# Fitting a minibinder to a DUF1697 domain-containing protein

Target, a DUF1697 domain-containing protein: MITYIALLRGINVSGKNKIVMADLKQMLLQLGFSNITTYIQSGNIVFSSKEVDAIVLSEKIHKQILNTFKLDVPVLVLASSTLQTIFNNHPYAEEDEKQIYFVLLKSTPSAALVAELNKGTYATEKFVVTNNCVYLLCLNGFGKAKCNNNFFERKLGVQATTRNYKTMAKLVEISKNTEA

Starting minibinder, 75 residues: GLDIDELMYELGEFIIDAMMYNPNIQELLKLYKKLEEYEKMSPEERRKLLEKLKEKAKKYGIDVEKIIEEVKEEQ

The predicted pose of the binder on its target:
């Protein structure tokens, strides 16, 4: 059994993509997943599966949400070990946690696009790009940031899901408790 | 009591997603930006801003009351 985190995009935020968390949990149980915990209504799910391929799980969940709820919801799946590595390796330990964001990448961006992105400078945001995450520091808060989720998706040509420091820390905590 | 830091984190997650899926989010984003400076506000100013945020967020399908309940339950 491997512990995974699934991150859903755009649910419960537009009046159109409403998913009741109890129904989502029931759907995941019917897919054969276990130890299912949801965190807040924005679509953060910790679960267990024997499947070893996170991409297979992402596709399986995406298809089942479409079939069950008739909603086309982007899904990113990470093993708990990957989430913990990303969280523990962030380069902003000396900074205010309220300013730290994790732009989780669904696929590895090309070296050429990363090189072009790194030529830019930004007065109020700093970032470090890795194969599976952009570590983002928003010195004036996320609400004022030019470098947001859409910015990185456009620049890097990959799908991305952004979570703040507190959400990442909580998901790591829940995933460790699930593995105990 | 209500942990404003945790509320801002959780509300921020919904704002991140809402900016992708609702081009008319600017009214709510303006209130969120004000609340990011909550440490400079009196308790009365914070409460008034939170009530305004609750009202406007309903328009965008965001249930701030439920987020507050979840924040309180984690404590």
């Amino acid at each position: 059994m491997i512990t995974y985190i699934a991150l859903l995009r755009g649910i419960n935020v537009s009046g159109k993509n409403k998913i009741v968390m109890a129904d989502l949990k029931q759907m995941l149980l019917q897919l054969g997943f276990s130890n299912i915990t949801t965190y807040i209504q924005s679509g953060n799910i910790v679960f267990s599966s024997k499947e070893v391929d996170a991409i297979v799980l992402s596709e399986k969940i995406h298809k089942q949400i479409l079939n069950t709820f008739k909603l086309d919801v982007p899904v990113l799946v990470l093993a708990s070990s990957t989430l913990q590595t990303i969280f523990n390796n962030h380069p902003y330990a000396e900074e205010d946690e309220k300013q730290i964001y994790f732009v989780l990448l669904k696929s590895t961006p090309s070296a050429a696009l990363v090189a072009e992105l790194n030529k830019g400078t930004y007065a109020t945001e700093k970032f470090v790009v890795t194969n599976n995450c952009v570590y983002l520091l928003c010195l004036n808060g996320f609400g004022k940031a030019k470098c947001n989720n859409n910015f990185f998706e456009r620049k890097l040509g990959v799908q991305a899901t952004t979570r703040n420091y507190k959400t990442m820390a909580k998901l790591v905590e829940i995933s460790k408790n699930t593995e105990a | 009591g209500l942990d404003i830091d945790e509320l801002m984190y959780e509300l921020g997650e919904f704002i991140i997603d809402a900016m992708m899926y609702n081009p008319n989010i600017q009214e709510l984003l303006k209130l969120y930006k004000k609340l990011e400076e909550y440490e400079k506000m009196s308790p009365e100013e914070r409460r008034k801003l939170l009530e305004k945020l609750k009202e406007k967020a309903k328009k965008y399908g965001i249930d701030v009351e439920k987020i507050i309940e979840e924040v309180k339950e984690e404590q």

The binder's first helix lay across the target's Arg9–Val13 and Ile40–Ser42 loops and its Thr162–Asn164 strand. Acidic binder residues paired with the target's Lys98, Arg163 and Lys166, while the second helix met the target's Gly141–Lys144 segment.

All structures and binding effects here were computed, and none was tested experimentally. Each mutant was compared with its parent, the best binder so far.

## 1. Positions 16 and 29

Leucine in place of Ile16, with glutamine in place of Leu29, ranked lower. In the parent, Ile16 rested against the target's Phe142 and Thr162, and Leu29 covered its Gly143. The mutant had no reliable pose, so poorer nonpolar packing was only a possible explanation.

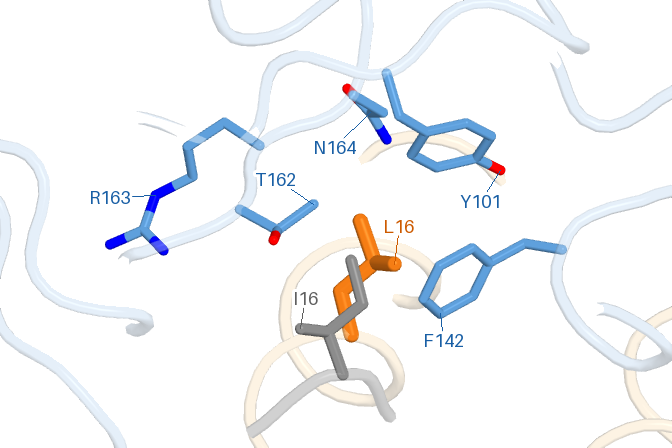
Leucine (new, orange) in place of Ile16 (old, gray), with target residues including Phe142 and Thr162 in blue. Only one of the repeated predictions is pictured each time, with dashes for its possible hydrogen bonds; a bond that most other predictions lack is treated as absent in the text.

## 2. Positions 18 and 60

Glutamine in place of Ala18 and phenylalanine in place of Tyr60 gave a predicted loss. Ala18 had grazed the target's Val13, and Tyr60, in helix 3, had hydrogen-bonded to its Ser14. That bond joined backbone atoms, which phenylalanine retains, so the cause was unclear, as was the mutant's placement.

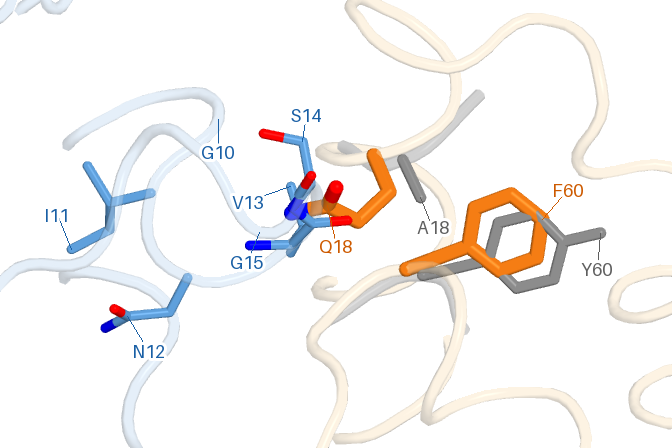
Glutamine in place of Ala18 and phenylalanine in place of Tyr60, overlaid on the parent's pose near target Val13 and Ser14.

## 3. Positions 9, 61 and 70

Lysine in place of Tyr9, methionine in place of Gly61 and phenylalanine in place of Glu70 were predicted to weaken binding. Tyr9 had lain against the target's Lys98 and Lys166, which might repel another lysine. Glu70, in helix 4, had hydrogen-bonded to target Gln41, as a phenylalanine side chain cannot. No dependable pose emerged.

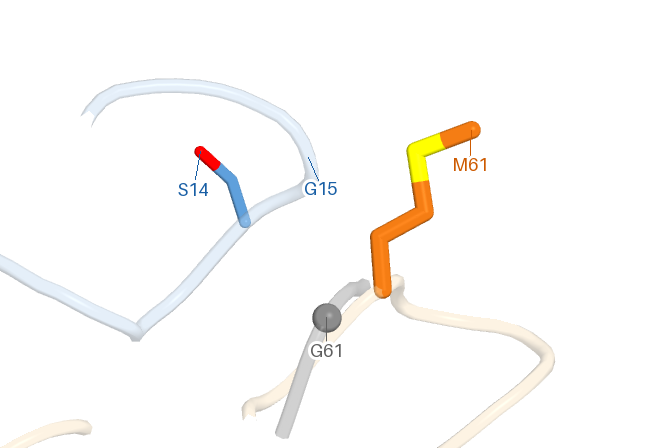
Methionine in place of Gly61, beside target Ser14 and Gly15.

## 4. Positions 14, 21 and 36

With alanine in place of Phe14, glutamate in place of Tyr21 and lysine in place of Glu36, the mutant ranked lower. Phe14 had covered the target's Val13, Gln41 and Ser42, Tyr21 had touched its Gly10, and Glu36 had bonded to its Phe142–Gly143 backbone. Losing aromatic surface may have mattered, but the new arrangement was uncertain.

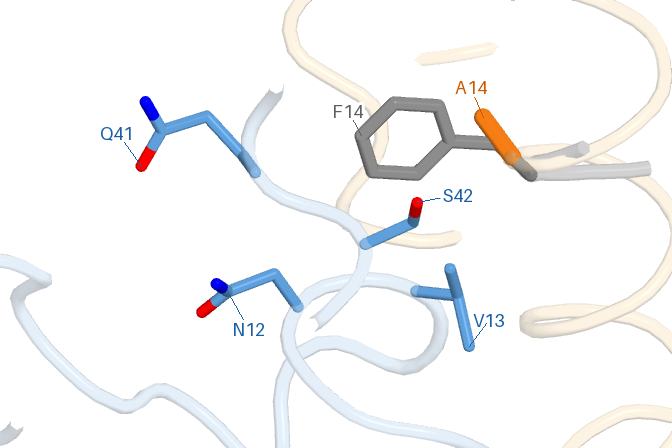
Alanine in place of Phe14, overlaid on the parent's pose near target Val13, Gln41 and Ser42.

## 5. Positions 13, 17 and 18

Glutamine in place of Glu13, glutamate in place of Asp17 and lysine in place of Ala18 were predicted to diminish binding. Glu13 had formed a salt bridge with the target's Arg163, and Asp17 a hydrogen bond to its Gly10 backbone. The mutant could not be placed reliably, and no single replacement could be blamed.

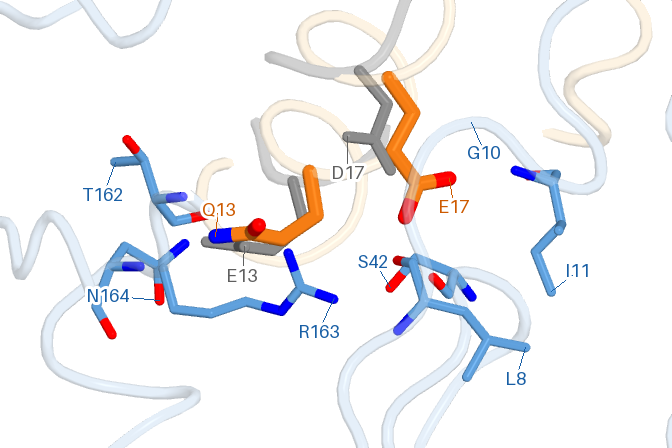
Glutamine in place of Glu13 and glutamate in place of Asp17, overlaid on the parent's pose near target Gly10 and Arg163.

## 6. Positions 10 and 13

Arginine in place of Glu10 and glutamine in place of Glu13 brought a large predicted gain. Arg10 lay against the target's Ile40, as glutamate had. Gln13 gave up the salt bridge to target Arg163 but kept the hydrogen bond to its Asn164 backbone, adding others to its Thr162 backbone and to Thr167. An amide both donates and accepts hydrogen bonds, which may suit this strand better than a carboxylate.

Elsewhere, binder Met20 gained contact with target Asn149 and Asn150, while binder Asp17 left target Gly10. Neither replacement was tested alone, and both were carried forward in the new parent.

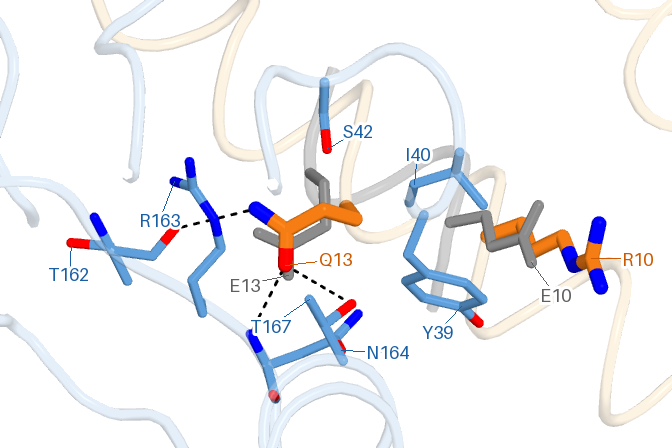
Arginine in place of Glu10 and glutamine in place of Glu13, with target Ile40, Thr162, Asn164 and Thr167.

## 7. Positions 18 and 20

Asparagine in place of Ala18 and tryptophan in place of Met20 ranked far lower. Ala18 had sat against the target's Val13, and Met20 against its Arg9 and Asn149. A polar group beside valine or a rigid ring replacing a flexible chain might fit poorly, though no trustworthy pose showed this.

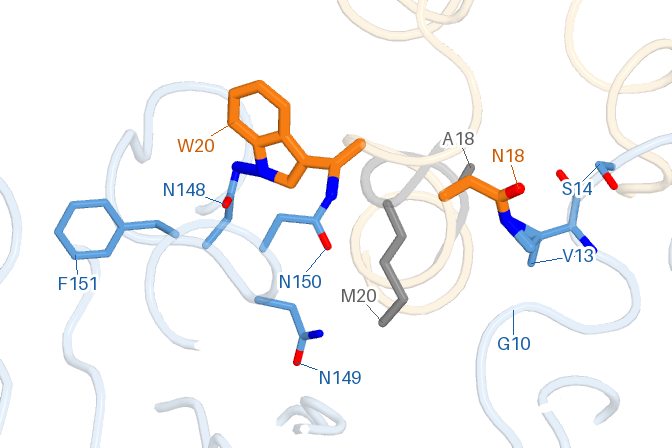
Asparagine in place of Ala18 and tryptophan in place of Met20, near target Val13, Asn149 and Asn150.

## 8. Positions 10 and 70

Histidine in place of Arg10, with threonine in place of Glu70, produced a predicted loss. His10 stayed against the target's Ile40 and added a hydrogen bond to its Tyr39. Thr70, perhaps too short, lost the bond to target Gln41, and binder Ile16 parted from target Asn164. A new hydrogen bond did not ensure a better design.

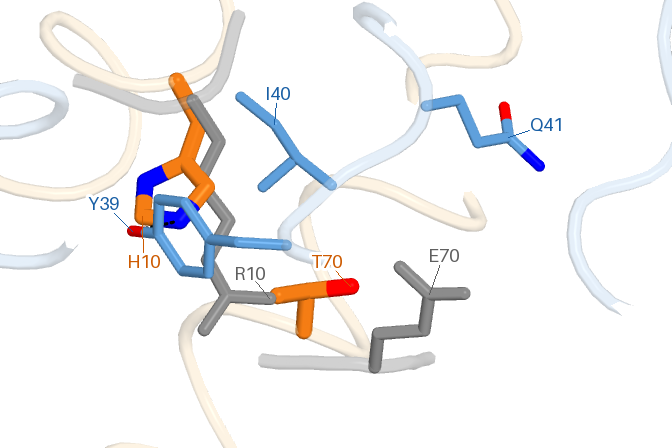
Histidine in place of Arg10 and threonine in place of Glu70, beside target Tyr39, Ile40 and Gln41.

## 9. Positions 13, 21 and 70

Serine in place of Gln13, glutamine in place of Tyr21 and histidine in place of Glu70 were predicted to weaken binding greatly. In this parent, Tyr21 spread over the target's Gly10, Val13, Ser14 and Lys16. Glutamine offers less surface, and serine probably could not span Gln13's hydrogen bonds, but the pose was unresolved.

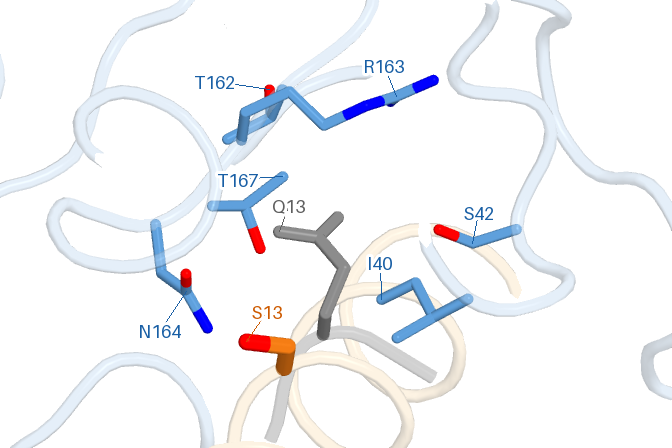
Serine in place of Gln13, overlaid on the parent's pose near target Thr162, Asn164 and Thr167.

## 10. Positions 19 and 20

Tryptophan in place of Met19 and glutamate in place of Met20 gave a large predicted loss. Trp19 kept methionine's contacts with the target's Phe142 and Gly143 and reached its Asn148, while Glu20 formed a salt bridge with its Arg9. However, binder Tyr21 lost its hydrogen bonds to target Gly10 and Asn17, which may have outweighed those additions.

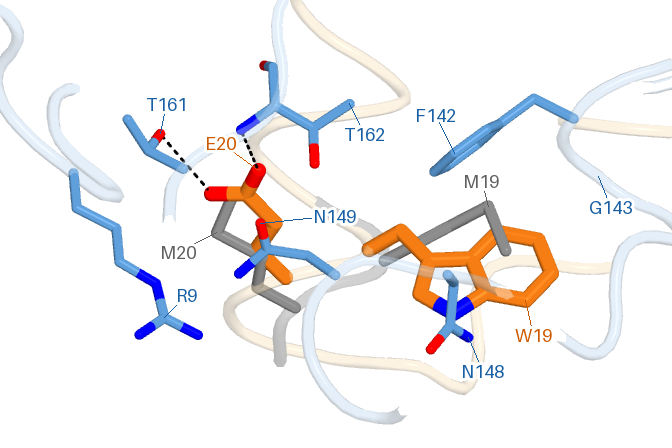
Tryptophan in place of Met19 and glutamate in place of Met20, with target Arg9, Phe142 and Asn148.

## 11. Positions 10, 29 and 60

The mutant with alanine in place of Arg10, glycine in place of Leu29 and phenylalanine in place of Tyr60 ranked much lower. It removed side chains that had covered the target's Ile40 and Gly143, and glycine may also have loosened helix 2. Its position on the target remained uncertain.

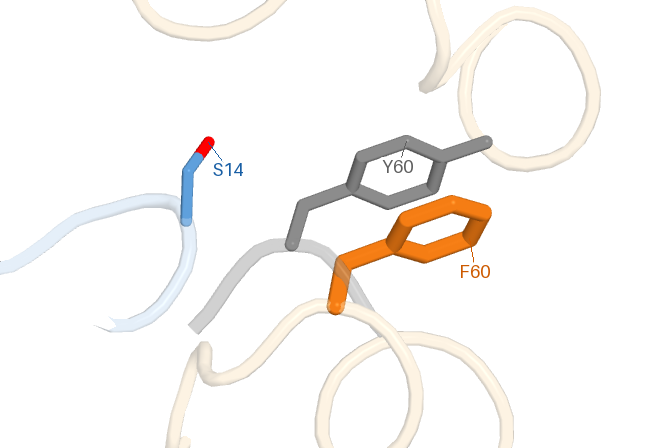
Phenylalanine in place of Tyr60, overlaid on the parent's pose beside target Ser14.

## 12. Positions 6 and 16

Tyrosine in place of Glu6 and valine in place of Ile16 were predicted to diminish binding sharply. Glu6 had paired with the target's Lys166 and hydrogen-bonded to its Tyr39, while Ile16 nestled among its Tyr101, Phe142, Thr162 and Asn164. Lost charge and poorer filling were plausible causes, with no reliable pose to check.

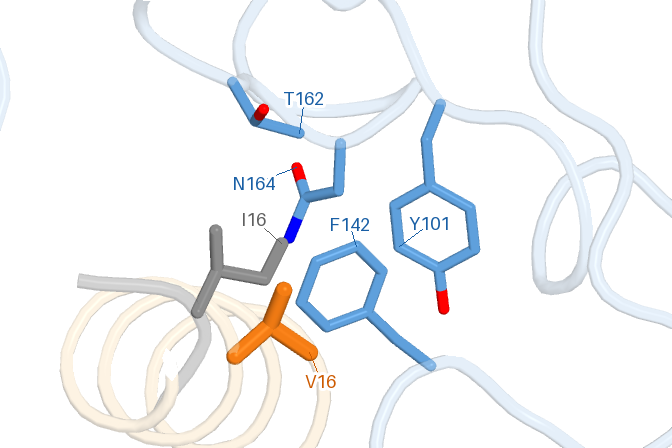
Valine in place of Ile16, overlaid on the parent's pose near target Tyr101 and Phe142.

## 13. Positions 6 and 21

Arginine in place of Glu6 and valine in place of Tyr21 led to a steep predicted loss. Modeling gave no convincing complex. Arginine might be repelled by the target's Lys166, and valine lacks the ring and hydroxyl that seemed to suit its Gly10–Asn17 loop.

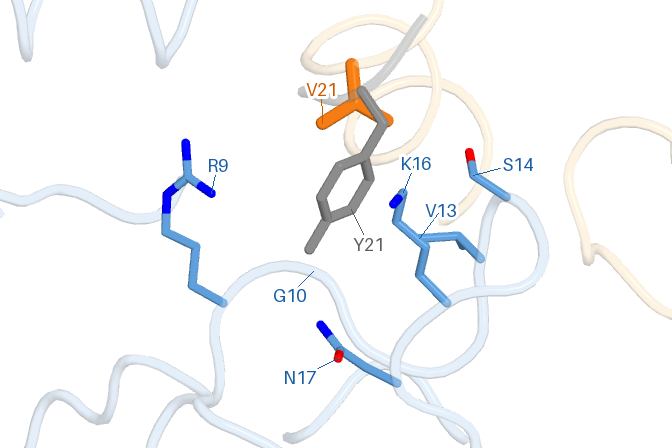
Valine in place of Tyr21, overlaid on the parent's pose near target Gly10, Val13 and Asn17.

## 14. Positions 19, 21 and 62

Glutamate in place of Met19, phenylalanine in place of Tyr21 and alanine in place of Ile62 ranked far lower. Glu19 only brushed the target's Phe142, and loop position 62 lost its faint contact with target Val13. Phe21 still touched target Val13 and Lys16 but no longer bonded to Gly10 or Asn17, suggesting a role for tyrosine's hydroxyl.

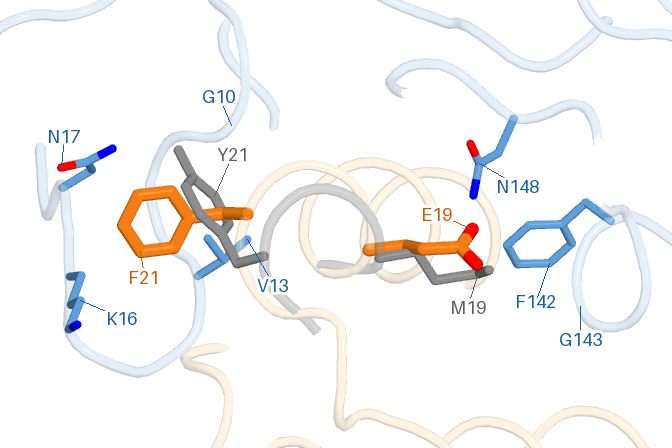
Glutamate in place of Met19 and phenylalanine in place of Tyr21, with target Val13, Asn17 and Phe142.

## 15. Positions 17 and 61

Glutamate in place of Asp17 and alanine in place of Gly61 were predicted to weaken binding substantially. Asp17 had touched the target's Val13; the longer Glu17 added a salt bridge to its Arg9. Position 61 stayed marginal. The binder shifted, perhaps at a net cost: Glu6 lost its salt bridge to target Lys166, and Tyr9 its backbone bond to target Asn164.

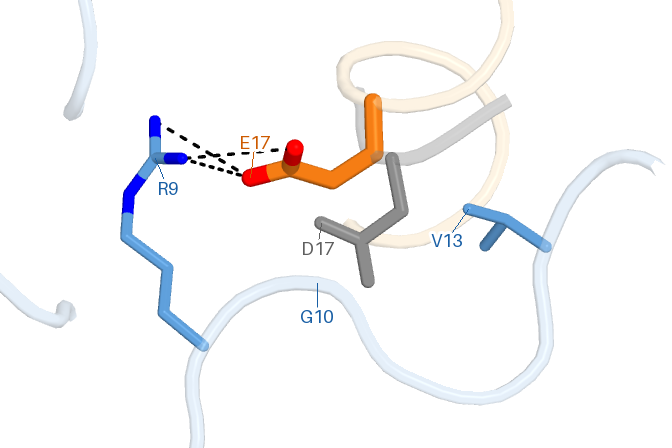
Glutamate in place of Asp17 near target Arg9, Gly10 and Val13, with the parent overlaid on the new pose.

## 16. Positions 6, 9 and 20

With alanine in place of Glu6, phenylalanine in place of Tyr9 and arginine in place of Met20, the predicted loss was large. Ala6 gave up the links to the target's Tyr39 and Lys166, and Phe9 no longer touched its Lys98. Arg20 put positive charge beside target Arg9, probably causing repulsion.

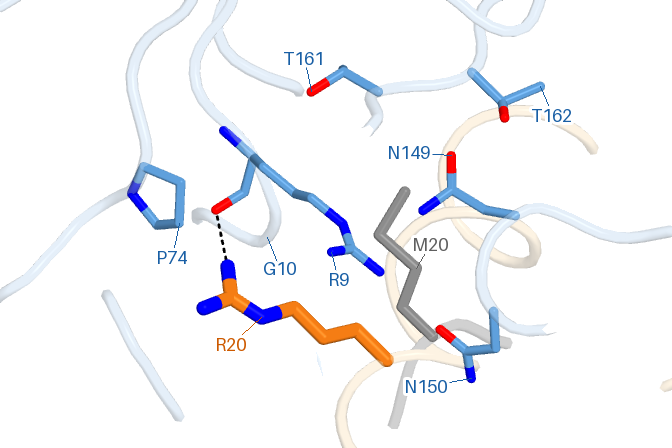
Arginine in place of Met20, near target Arg9, Asn149 and Asn150.

## 17. Positions 18 and 21

Phenylalanine in place of Ala18 and methionine in place of Tyr21 ranked much lower. The new ring may have crowded the target's Val13, and methionine cannot reproduce tyrosine's hydrogen bonding. With the pose unsettled, both explanations remained tentative.

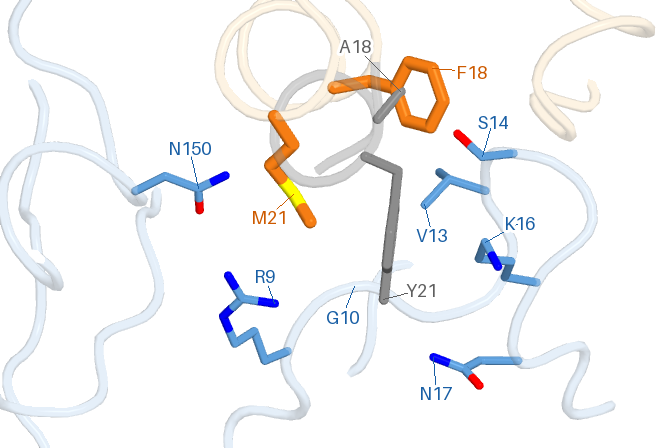
Phenylalanine in place of Ala18 and methionine in place of Tyr21, overlaid on the parent's pose near target Gly10, Val13 and Asn17.

## 18. Positions 14, 22 and 29

Tyrosine in place of Phe14, tyrosine in place of Asn22 and histidine in place of Leu29 were predicted to boost binding. Tyr14 left the target's Val13 but stayed against its Ile40 and Gln41, adding a hydrogen bond to the Gln41 backbone. Loop residue Tyr22 traded a hydrogen bond with target Ser14 for packing. Where leucine had met only target Gly143, His29 also covered Gly141 and Lys144 and bonded to the Asn140 backbone.

Polar rings may suit these surfaces by combining packing with bonds to exposed backbone. The replacements were kept together, their separate contributions unknown.

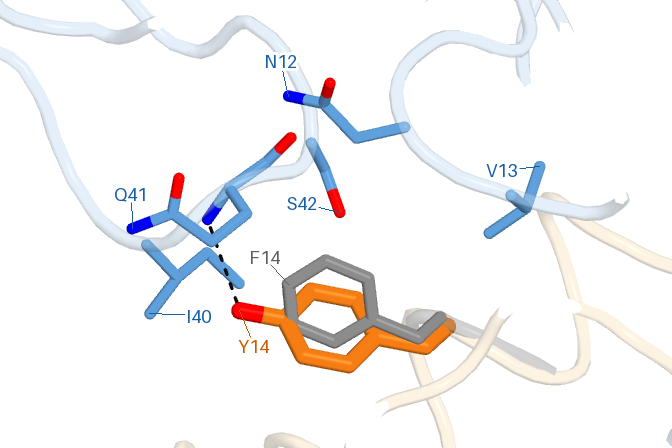
Tyrosine in place of Phe14, beside target Val13, Ile40 and Gln41.

## The final design

The best design carried Arg10, Gln13, Tyr14, Tyr22 and His29. It ranked far higher than the start, with a confidently predicted interface.

Final sequence: GLDIDELMYRLGQYIIDAMMYYPNIQELHKLYKKLEEYEKMSPEERRKLLEKLKEKAKKYGIDVEKIIEEVKEEQ

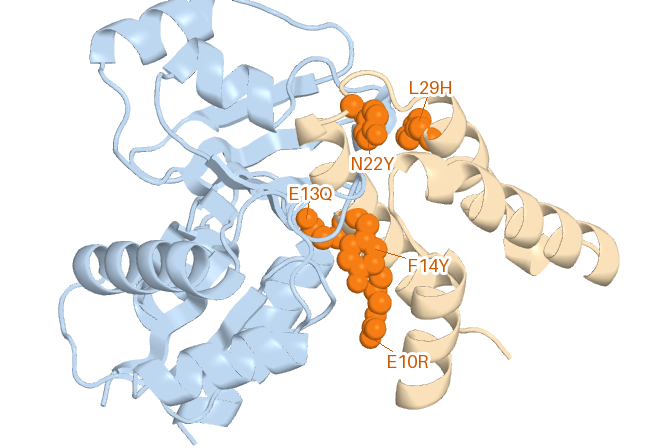
The final complex, with the target pale blue, the binder pale orange and side chains differing from the start as orange spheres.

## What this target wants from a binder

The predictions favored an interface carried by helix 1, although replacements always came in groups, so each preference is an inference. Acidic Asp5 and Glu6 faced the target's Lys98 and Lys166, with the binder's aromatic Tyr9 against both lysines. Arg10 covered target Ile40, and an amide at binder position 13 bonded to the target's strand backbone. Nonpolar Ile16 and Met19 met target Phe142, small Ala18 fitted beside target Val13, and flexible, neutral Met20 lay along target Arg9.

Rings able to hydrogen-bond to target backbone were favored at binder positions 14, 21 and 29, alongside Tyr22 against target Ser14 and Glu70 reaching target Gln41.

The predictions disfavored combinations that removed the binder's Glu6, Tyr9, Tyr21 or Glu70, reshaped Ile16, enlarged Ala18, or put charge or a bulky ring at position 20. Both mutants that gained a salt bridge to target Arg9 lost contacts elsewhere and ranked far lower, so a new contact is best judged by what happens across the whole modeled interface.